Redesigning a minibinder, swap by swap

The target is the gamma-butyrobetaine hydroxylase-like N-terminal domain-containing protein from Hyphomicrobiales.

Target sequence: MSEIWPTELSVSPDRRTLSVTFTDGARFALPAERMRVLSPSAEVQGHGPGQKITVPGKRDVAIRAVQPTGNYAVRIAFDDGHDTGIFTWTYLRQLGEEGEALFAAYEAELAEKGLSRDPGSPGDFGFPLSPGSCR

Starting binder sequence: QRVLIIYNVSEEGYYEPILLDENGNILKRIRLEDPEIAESEEELEEFYKRFEKAKKELKEFYKERQ

Computed backbone of the complex, before any changes:
């Protein structure tokens, strides 16, 4: 008999929040930005110990798609093109329980590196294109 | 016995509440238009009404199968 299982996952209509309810009644609201910058994908976690990438500029990111993967996880695609994160039920629970602390550590890393959560900040996004470069 | 409801978005942009069994099989799916294409507050309010109706429908479907 499974100990922890989700009973409901809800993407908000504005696509910026995933709410997760578990069979023990625990309920968490996970900001899309939090899931994006803490994605379990190797694109974020890196290739080995100490290779984690501090991803800037994701304050306004939204969920583009949620795809059930087997019976143990969902794949979450974001509107910035990141779609390789497989969020297991256990990892979603961890993000619910530890996510505020993990995000605070992420913010401290941004500050230490002179980076920002804001799109188009130094280190994330280039300057706007010159007039007439594309429509 | 045990089911999971996902109030979901699809890669095609539809808002798509789905009901899954514990093996990951989709038991029921309701497709709603993407709220981001709403061109007015009235259209957005109509989406929320349809969304709440879809939530109720999925819960009724589950109860009827118990």
């Amino acid at each position: 008999m499974s100990e922890i299982w989700p009973t409901e996952l809800s993407v908000s209509p504005d696509r910026r929040t995933l709410s997760v309810t578990f069979t023990d009644g625990a309920r968490f609201a996970l900001p899309a930005e939090r899931m994006r910058v803490l994605s379990p994908s190797a694109e974020v976690q890196g290739h080995g110990p100490g290779q984690k990438i501090t991803v800037p500029g994701k304050r306004d990111v939204a969920i583009r798609a949620v795809q059930p993967t087997g019976n143990y996880a969902v794949r979450i695609a974001f509107d910035d093109g990141h779609d390789t994160g497989i969020f297991t039920w256990t990892y979603l629970r961890q993000l619910g329980e530890e996510g505020e602390a993990l995000f605070a550590a992420y913010e401290a890393e941004l500050a230490e590196k002179g980076l920002s959560r804001d799109p188009g900040s130094p280190g994330d996004f280039g300057f706007p294109l010159s007039p007439g470069s594309c429509r | 016995q045990r089911v999971l409801i996902i109030y979901n978005v699809s890669e095609e942009g539809y808002y798509e509440p789905i009901l899954l069994d514990e093996n990951g099989n989709i038991l029921k799916r309701i497709r709603l238009e993407d709220p981001e294409i709403a061109e007015s507050e009235e259209e957005l309010e109509e989406f929320y009404k349809r969304f709440e109706k879809a939530k109720k429908e999925l819960k009724e479907f589950y109860k009827e199968r118990q």

Every structure and binding outcome here is predicted by computation, and none is measured.

Which direction does predicted binding move with the binder swaps L4->S and E36->N? Downward, so the starting design remains the baseline. L4 nestles against target P6, T7, E8 and W89, while E36 only grazes the target. The candidate cannot be placed with confidence, plausibly because small, polar serine fails to cover the proline and tryptophan rings, though neither swap is tested alone.

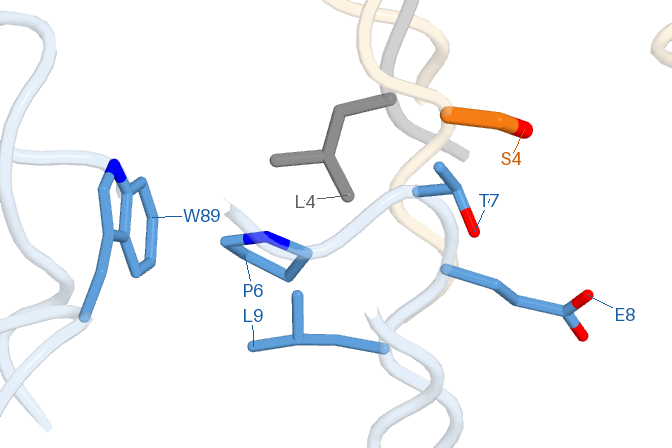
L4->S beside target P6, T7, E8 and W89, with the old side chain gray, the new one orange and target residues blue. Throughout, dashed lines are the polar contacts of just the one model drawn; the text goes by what most predictions agree on, which may be fewer bonds.

What do R2->W, L4->K and F47->Y do to predicted affinity? They reduce it sharply, leaving no reliable bound arrangement. In the baseline, R2 lies against target W5 and F47 skims target P13. Putting a charged lysine beside target W89 is a likely cost, but the other swaps may contribute.

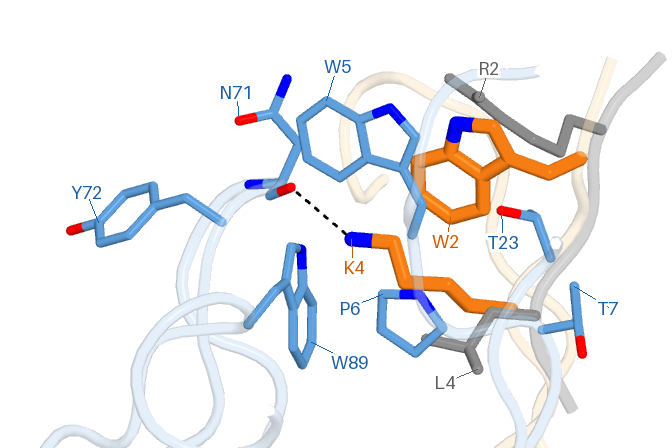
L4->K and R2->W near target W5, P6 and W89.

Does the candidate with N8->Y and S10->Y enhance binding? No, predicted binding is about the same. Y8 trades the asparagine's hydrogen bond to the target V66 backbone for added contact with target A65, and Y10 finds no lasting partner. Binder Y7 and Y15 also lose their hydrogen bonds to target V11, so the new packing may be offsetting losses.

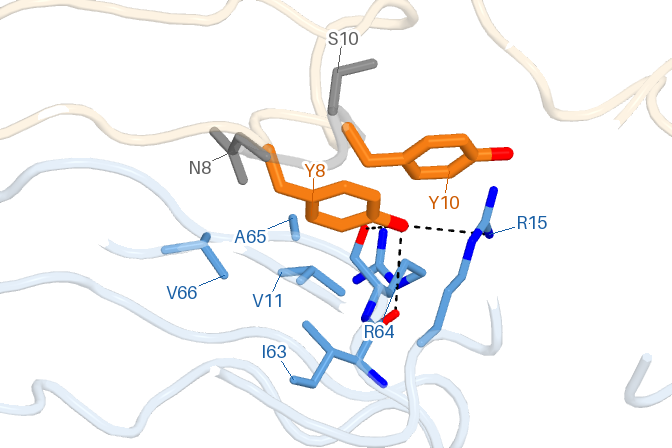
N8->Y and S10->Y near target R64, A65 and V66.

Is the combination of L4->Q, Y7->H and Y15->V an upgrade? No, it is a predicted downgrade, with no dependable model of the complex. L4 normally meets target W89, Y7 lies across target E8 and S10, and Y15 touches target V11. Each replacement offers less nonpolar surface, which could explain the decline.

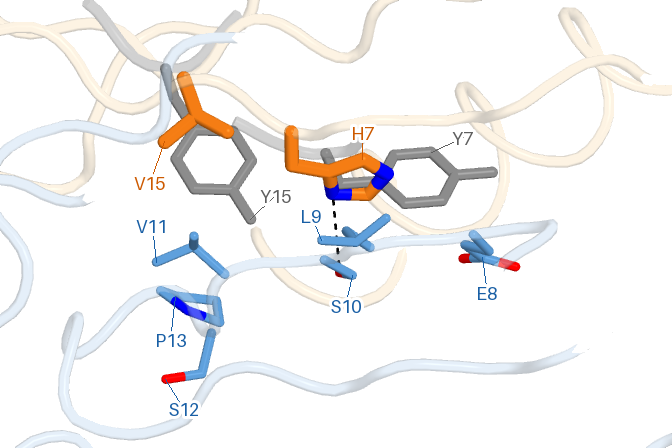
Y7->H and Y15->V beside target E8, S10 and V11.

If we make L4->I and E11->Y, do we lose affinity? No, predicted affinity is roughly kept, and the baseline stays. I4 retains target P6 and W89 and reaches W5, suggesting that another branched hydrocarbon suits this patch. Where E11 only brushes the target, Y11 rests on its A65 and makes a backbone hydrogen bond to its R64.

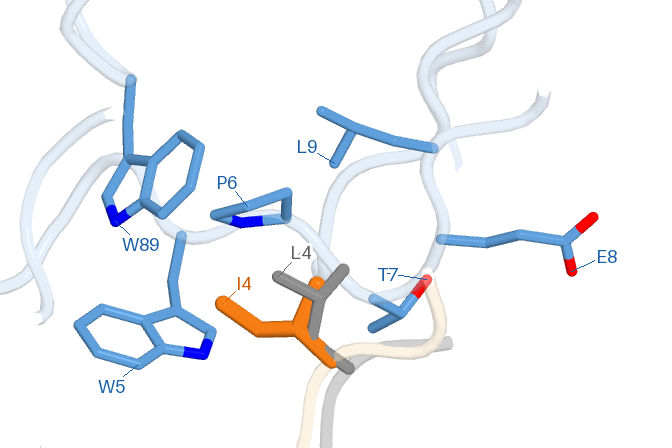
L4->I beside target W5, P6 and W89.

Assume V9->Q, Y15->E and N23->Q are introduced. Is binding predicted to drop? Yes, and the binder's placement becomes uncertain. In the baseline, V9 fits against target R15, R64 and A65, Y15 covers target V11, and N23 is peripheral. Making two packing residues more polar is the likelier source of trouble.

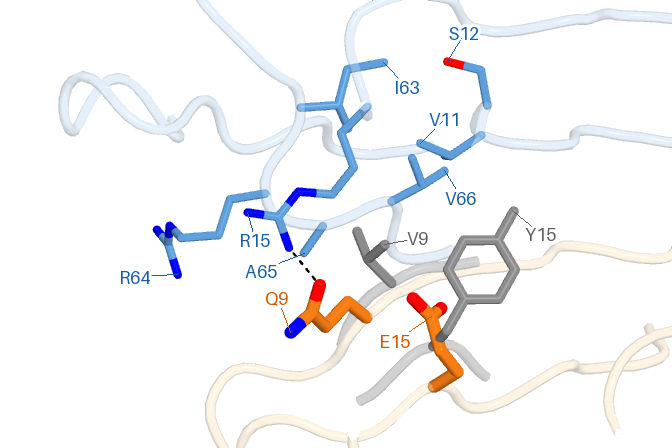
V9->Q and Y15->E near target V11, R15 and V66.

Which way does predicted binding move with Y62->A? Upward, making this candidate the new baseline. Position 62 is in the binder's helix, and neither side chain has a persistent contact with the target. Binder E11 now settles against target A65, but the contacts do not explain how this swap helps.

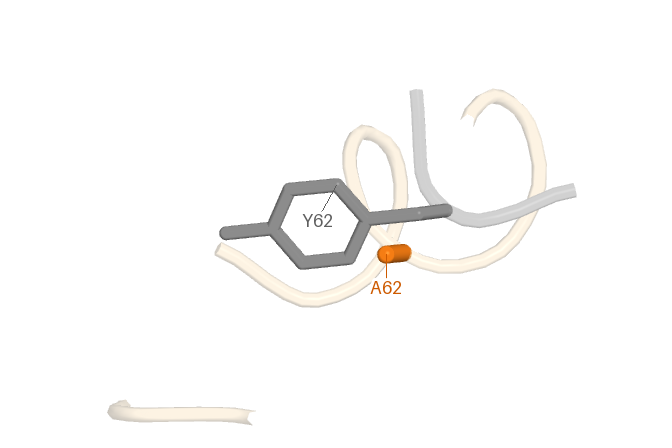
Y62->A, with no target residue near enough to draw.

What do R2->D, E22->N and G24->R do to modelled affinity? They reduce it greatly, and no trustworthy complex emerges. R2 now forms a salt bridge with target E3 besides touching W5, while loop residues E22 and G24 sit by target N71. Aspartate would put a negative charge near target E3, a plausible penalty that cannot be separated from the other swaps.

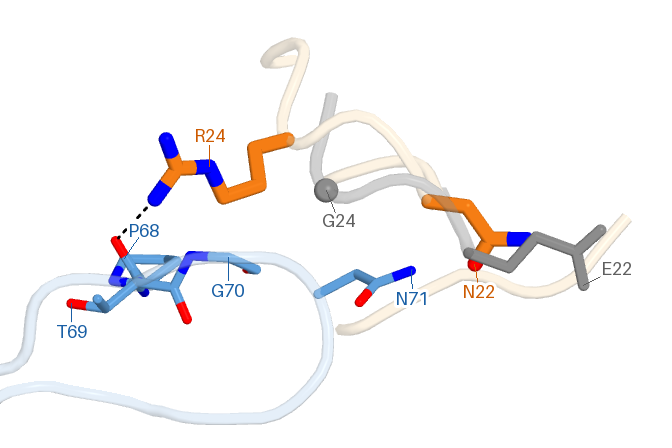
G24->R and E22->N near target G70 and N71.

Does pairing R2->M with Y48->D enhance binding? No, it reduces predicted binding. M2 keeps target W5 and adds T23, but cannot form the salt bridge to E3. In the helix, D48 gives up the tyrosine's contact with target P13, and binder V9 also loses its backbone hydrogen bond to target V66. Either swap could be responsible.

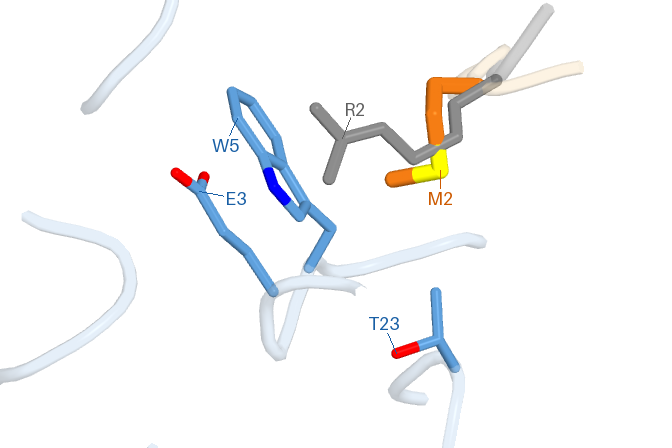
R2->M beside target E3, W5 and T23.

Are N8->I, V9->W and Y15->W together an upgrade? No, the prediction is more of a sidegrade. I8 still touches target V66 and W9 spans target V11 and R15, but all three positions lose their hydrogen bonds to the target backbone. Binder E11 also loses a salt bridge to target R75. Greater hydrophobic contact may compensate, and the baseline is unchanged.

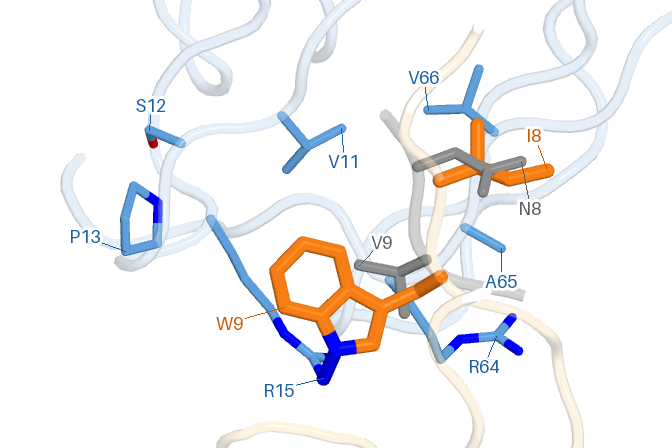
V9->W and N8->I near target V11, R15 and V66.

If we make I5->F, N8->A and S10->N, do we lose affinity? No, we are predicted to gain it, and all three swaps enter the baseline. F5 preserves the backbone hydrogen bonds to target T7 and L9, and position 10 remains marginal. A8 gives up a hydrogen bond but touches target V11 as well as V66. A methyl group plausibly suits those valines, although no swap can be credited individually.

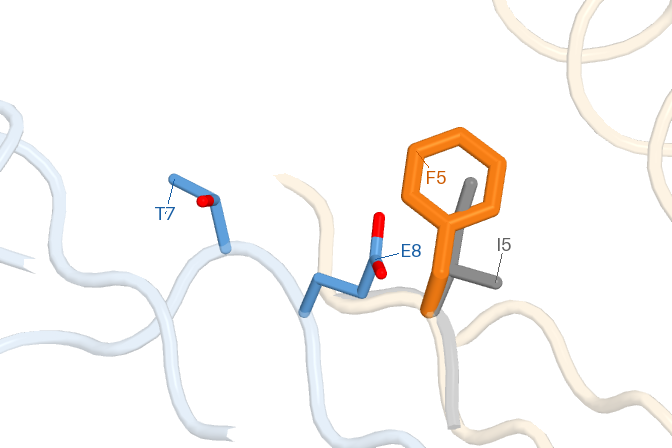
I5->F beside target T7 and E8.

Assume Y7->K and N23->G are introduced. Is binding predicted to drop? Yes, steeply, with no convincing bound position. Y7 pairs its backbone with target L9 and V11 and lays its ring over target E8 and S10, whereas N23 hardly reaches target N71. Losing the ring seems the likelier cause, even though lysine could in principle attract target E8.

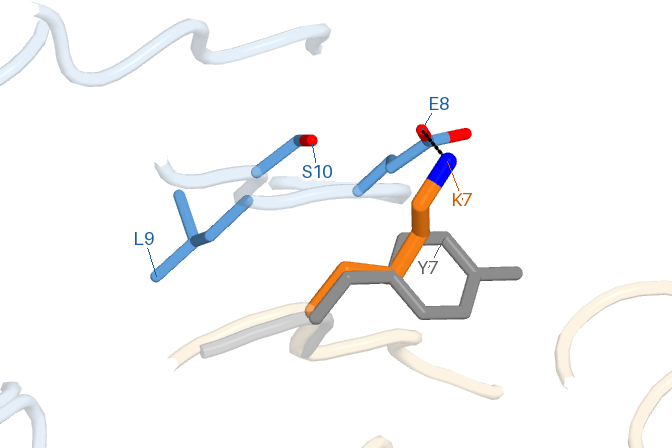
Y7->K beside target E8, L9 and S10.

Which direction does predicted binding move with F5->Q, E22->Y and Y48->M? Downward. Q5 keeps the strand pairing, Y22 adds contacts with target W5 and P6, and M48 still meets target P13. Binder R2 loses its salt bridge to target E3, but otherwise the contacts offer little explanation. Touching more of the target does not guarantee a better prediction.

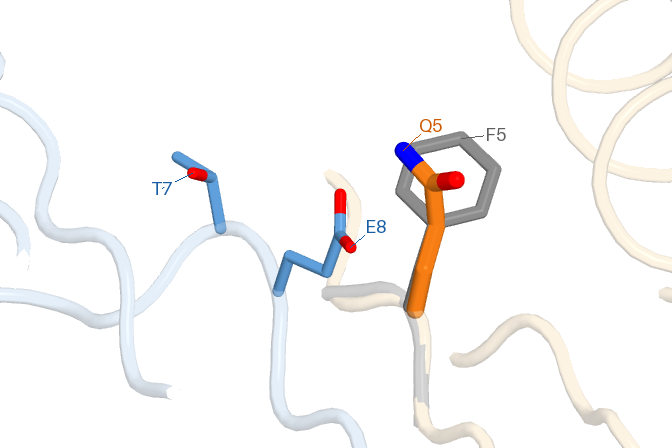
F5->Q next to target T7 and E8.

What do V9->P and E36->R do to predicted affinity? They raise it, and both are carried forward. In this baseline V9 contributes only its backbone hydrogen bond to target V66. Proline keeps that bond, as its carbonyl can still accept one, and fits against target V11, R15, R64 and A65. Binder E11 gains a salt bridge to target R64. Unlike E36, R36 leans on target R15, despite their like charges. The proline's fit is an appealing explanation, but it is not tested alone.

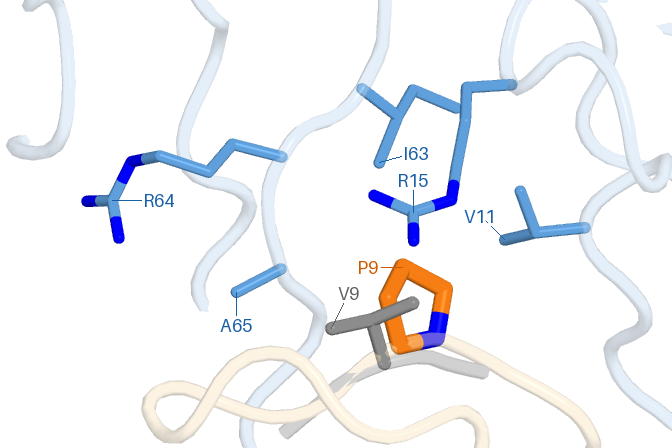
V9->P among target V11, R15, R64 and A65.

Does K53->E enhance binding? No, modelled binding is essentially unaltered, and the swap is not kept. Neither residue at this helix position holds a contact with the target, which probably explains why reversing the charge matters so little.

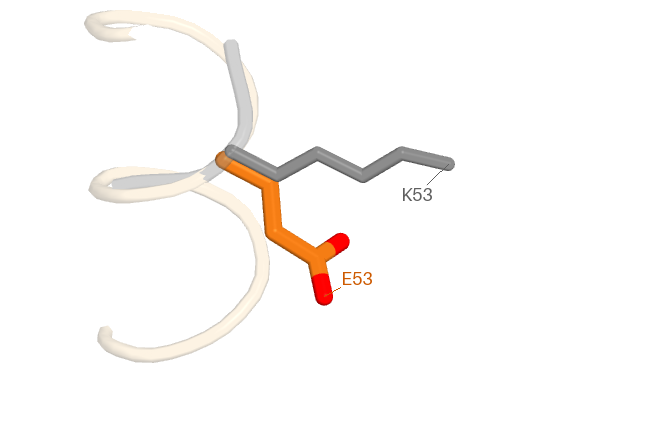
K53->E, with no target residue within drawing range.

Is the candidate with F5->Y, E11->D and P35->S an upgrade? No, it is a predicted downgrade. Y5 maintains the backbone pairing, but the shorter D11 loses the salt bridges to target R64 and R75. S35 exchanges contact with target P13 for a backbone hydrogen bond to R15, and binder D34 loses its salt bridge to that arginine. The cost could lie in any of these changes.

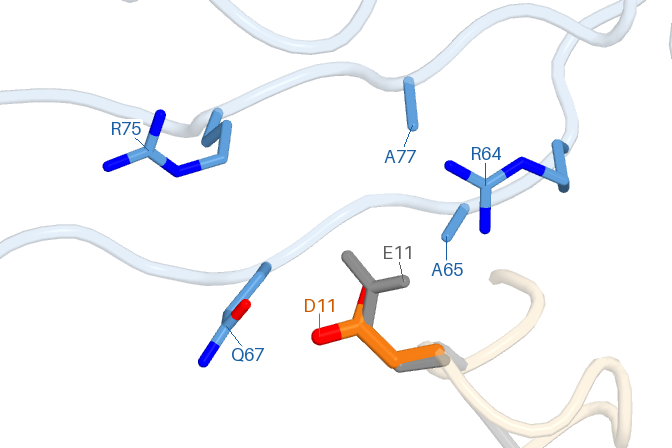
E11->D near target R64, A65 and R75.

If we make V3->F and I18->M, do we lose affinity? No, predicted affinity rises, and both swaps join the baseline. F3, like the valine, only skims target P6 and T7, and M18 rests on target P68 as the isoleucine does. Flexible methionine might fit that ring better, but the unchanged contacts leave the gain unexplained.

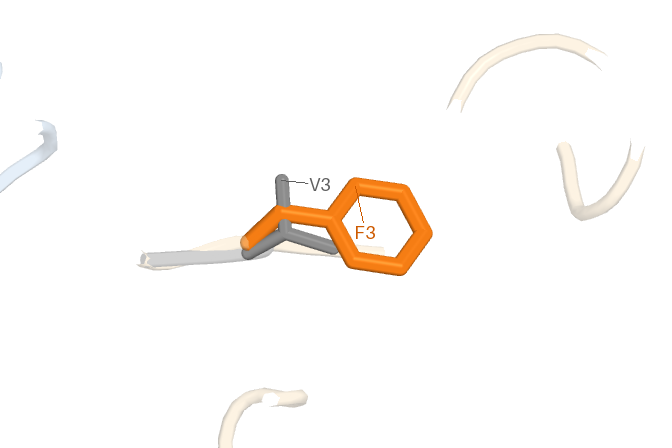
V3->F, with no target residue close enough to show.

Assume Y48->W and F51->Y are introduced in the helix. Is binding predicted to drop? Yes, it is. W48 still covers target P13, while Y51 loses a faint contact with target S10. Elsewhere, binder P9 leaves target A65, binder E11 loses its bridge to target R64, and binder Y15 loses its hydrogen bond to target V11. The added bulk may shift how the binder sits.

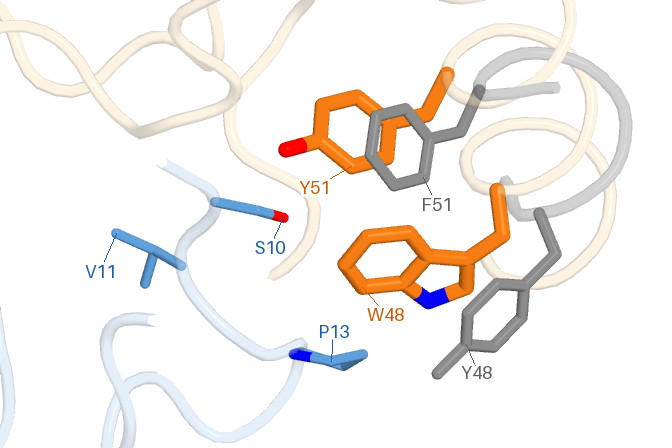
Y48->W and F51->Y near target S10, V11 and P13.

Which direction does predicted binding move with E11->V? Nowhere; it stays about flat, and the baseline keeps E11. Valine gives up the salt bridges to target R64 and R75 and only grazes A65. These bridges therefore seem dispensable, which cautions against blaming their loss for the earlier result involving E11->D.

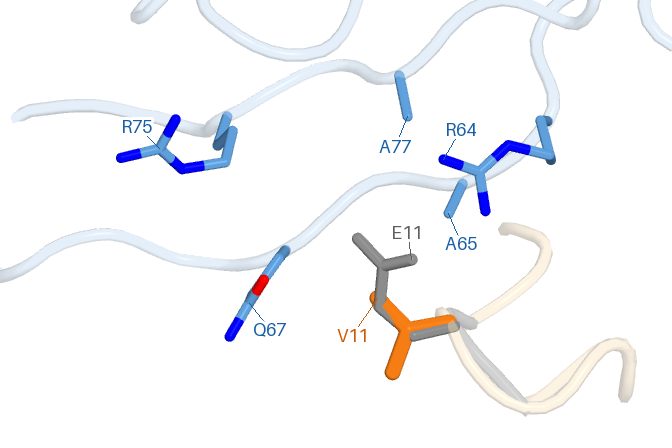
E11->V near target R64, A65 and R75.

The best design carries V3->F, I5->F, N8->A, V9->P, S10->N, I18->M, E36->R and Y62->A. It is predicted to bind far better than the start, with a confidently modelled interface.

Final binder sequence: QRFLFIYAPNEEGYYEPMLLDENGNILKRIRLEDPRIAESEEELEEFYKRFEKAKKELKEFAKERQ

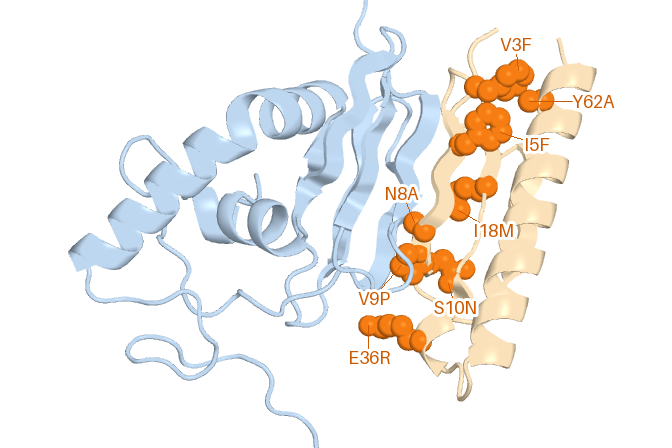
The whole final complex, with the target pale blue, the binder pale orange and side chains that differ from the start as orange spheres.

The predictions favor a binder whose first strand pairs with the target backbone, using positions 5 and 7 against target T7, L9 and V11, and position 9 against target V66. Along that strand they favor leucine or isoleucine at 4 for target P6 and W89, phenylalanine at 5, isoleucine at 6 for target L9, and tyrosine at 7 over target E8 and S10. Compact alanine and proline at 8 and 9 belong to improved candidates, though larger hydrophobic residues are tolerated.

Around this strand, the favored design places R2 against target W5, M18 and L20 against target P68, and P35 and Y48 against target P13. Binder Y15 hydrogen bonds to target V11, and binder D34 pairs with target R15. Charge at binder positions 11 and 53 appears to matter little.

The predictions argue against polar or charged residues at binder position 4, glutamine or tyrosine at 5, nonaromatic residues at 15, and replacing R2, Y7 or Y48. Each of these cautions comes from candidates with several swaps, so the individual costs remain inferences.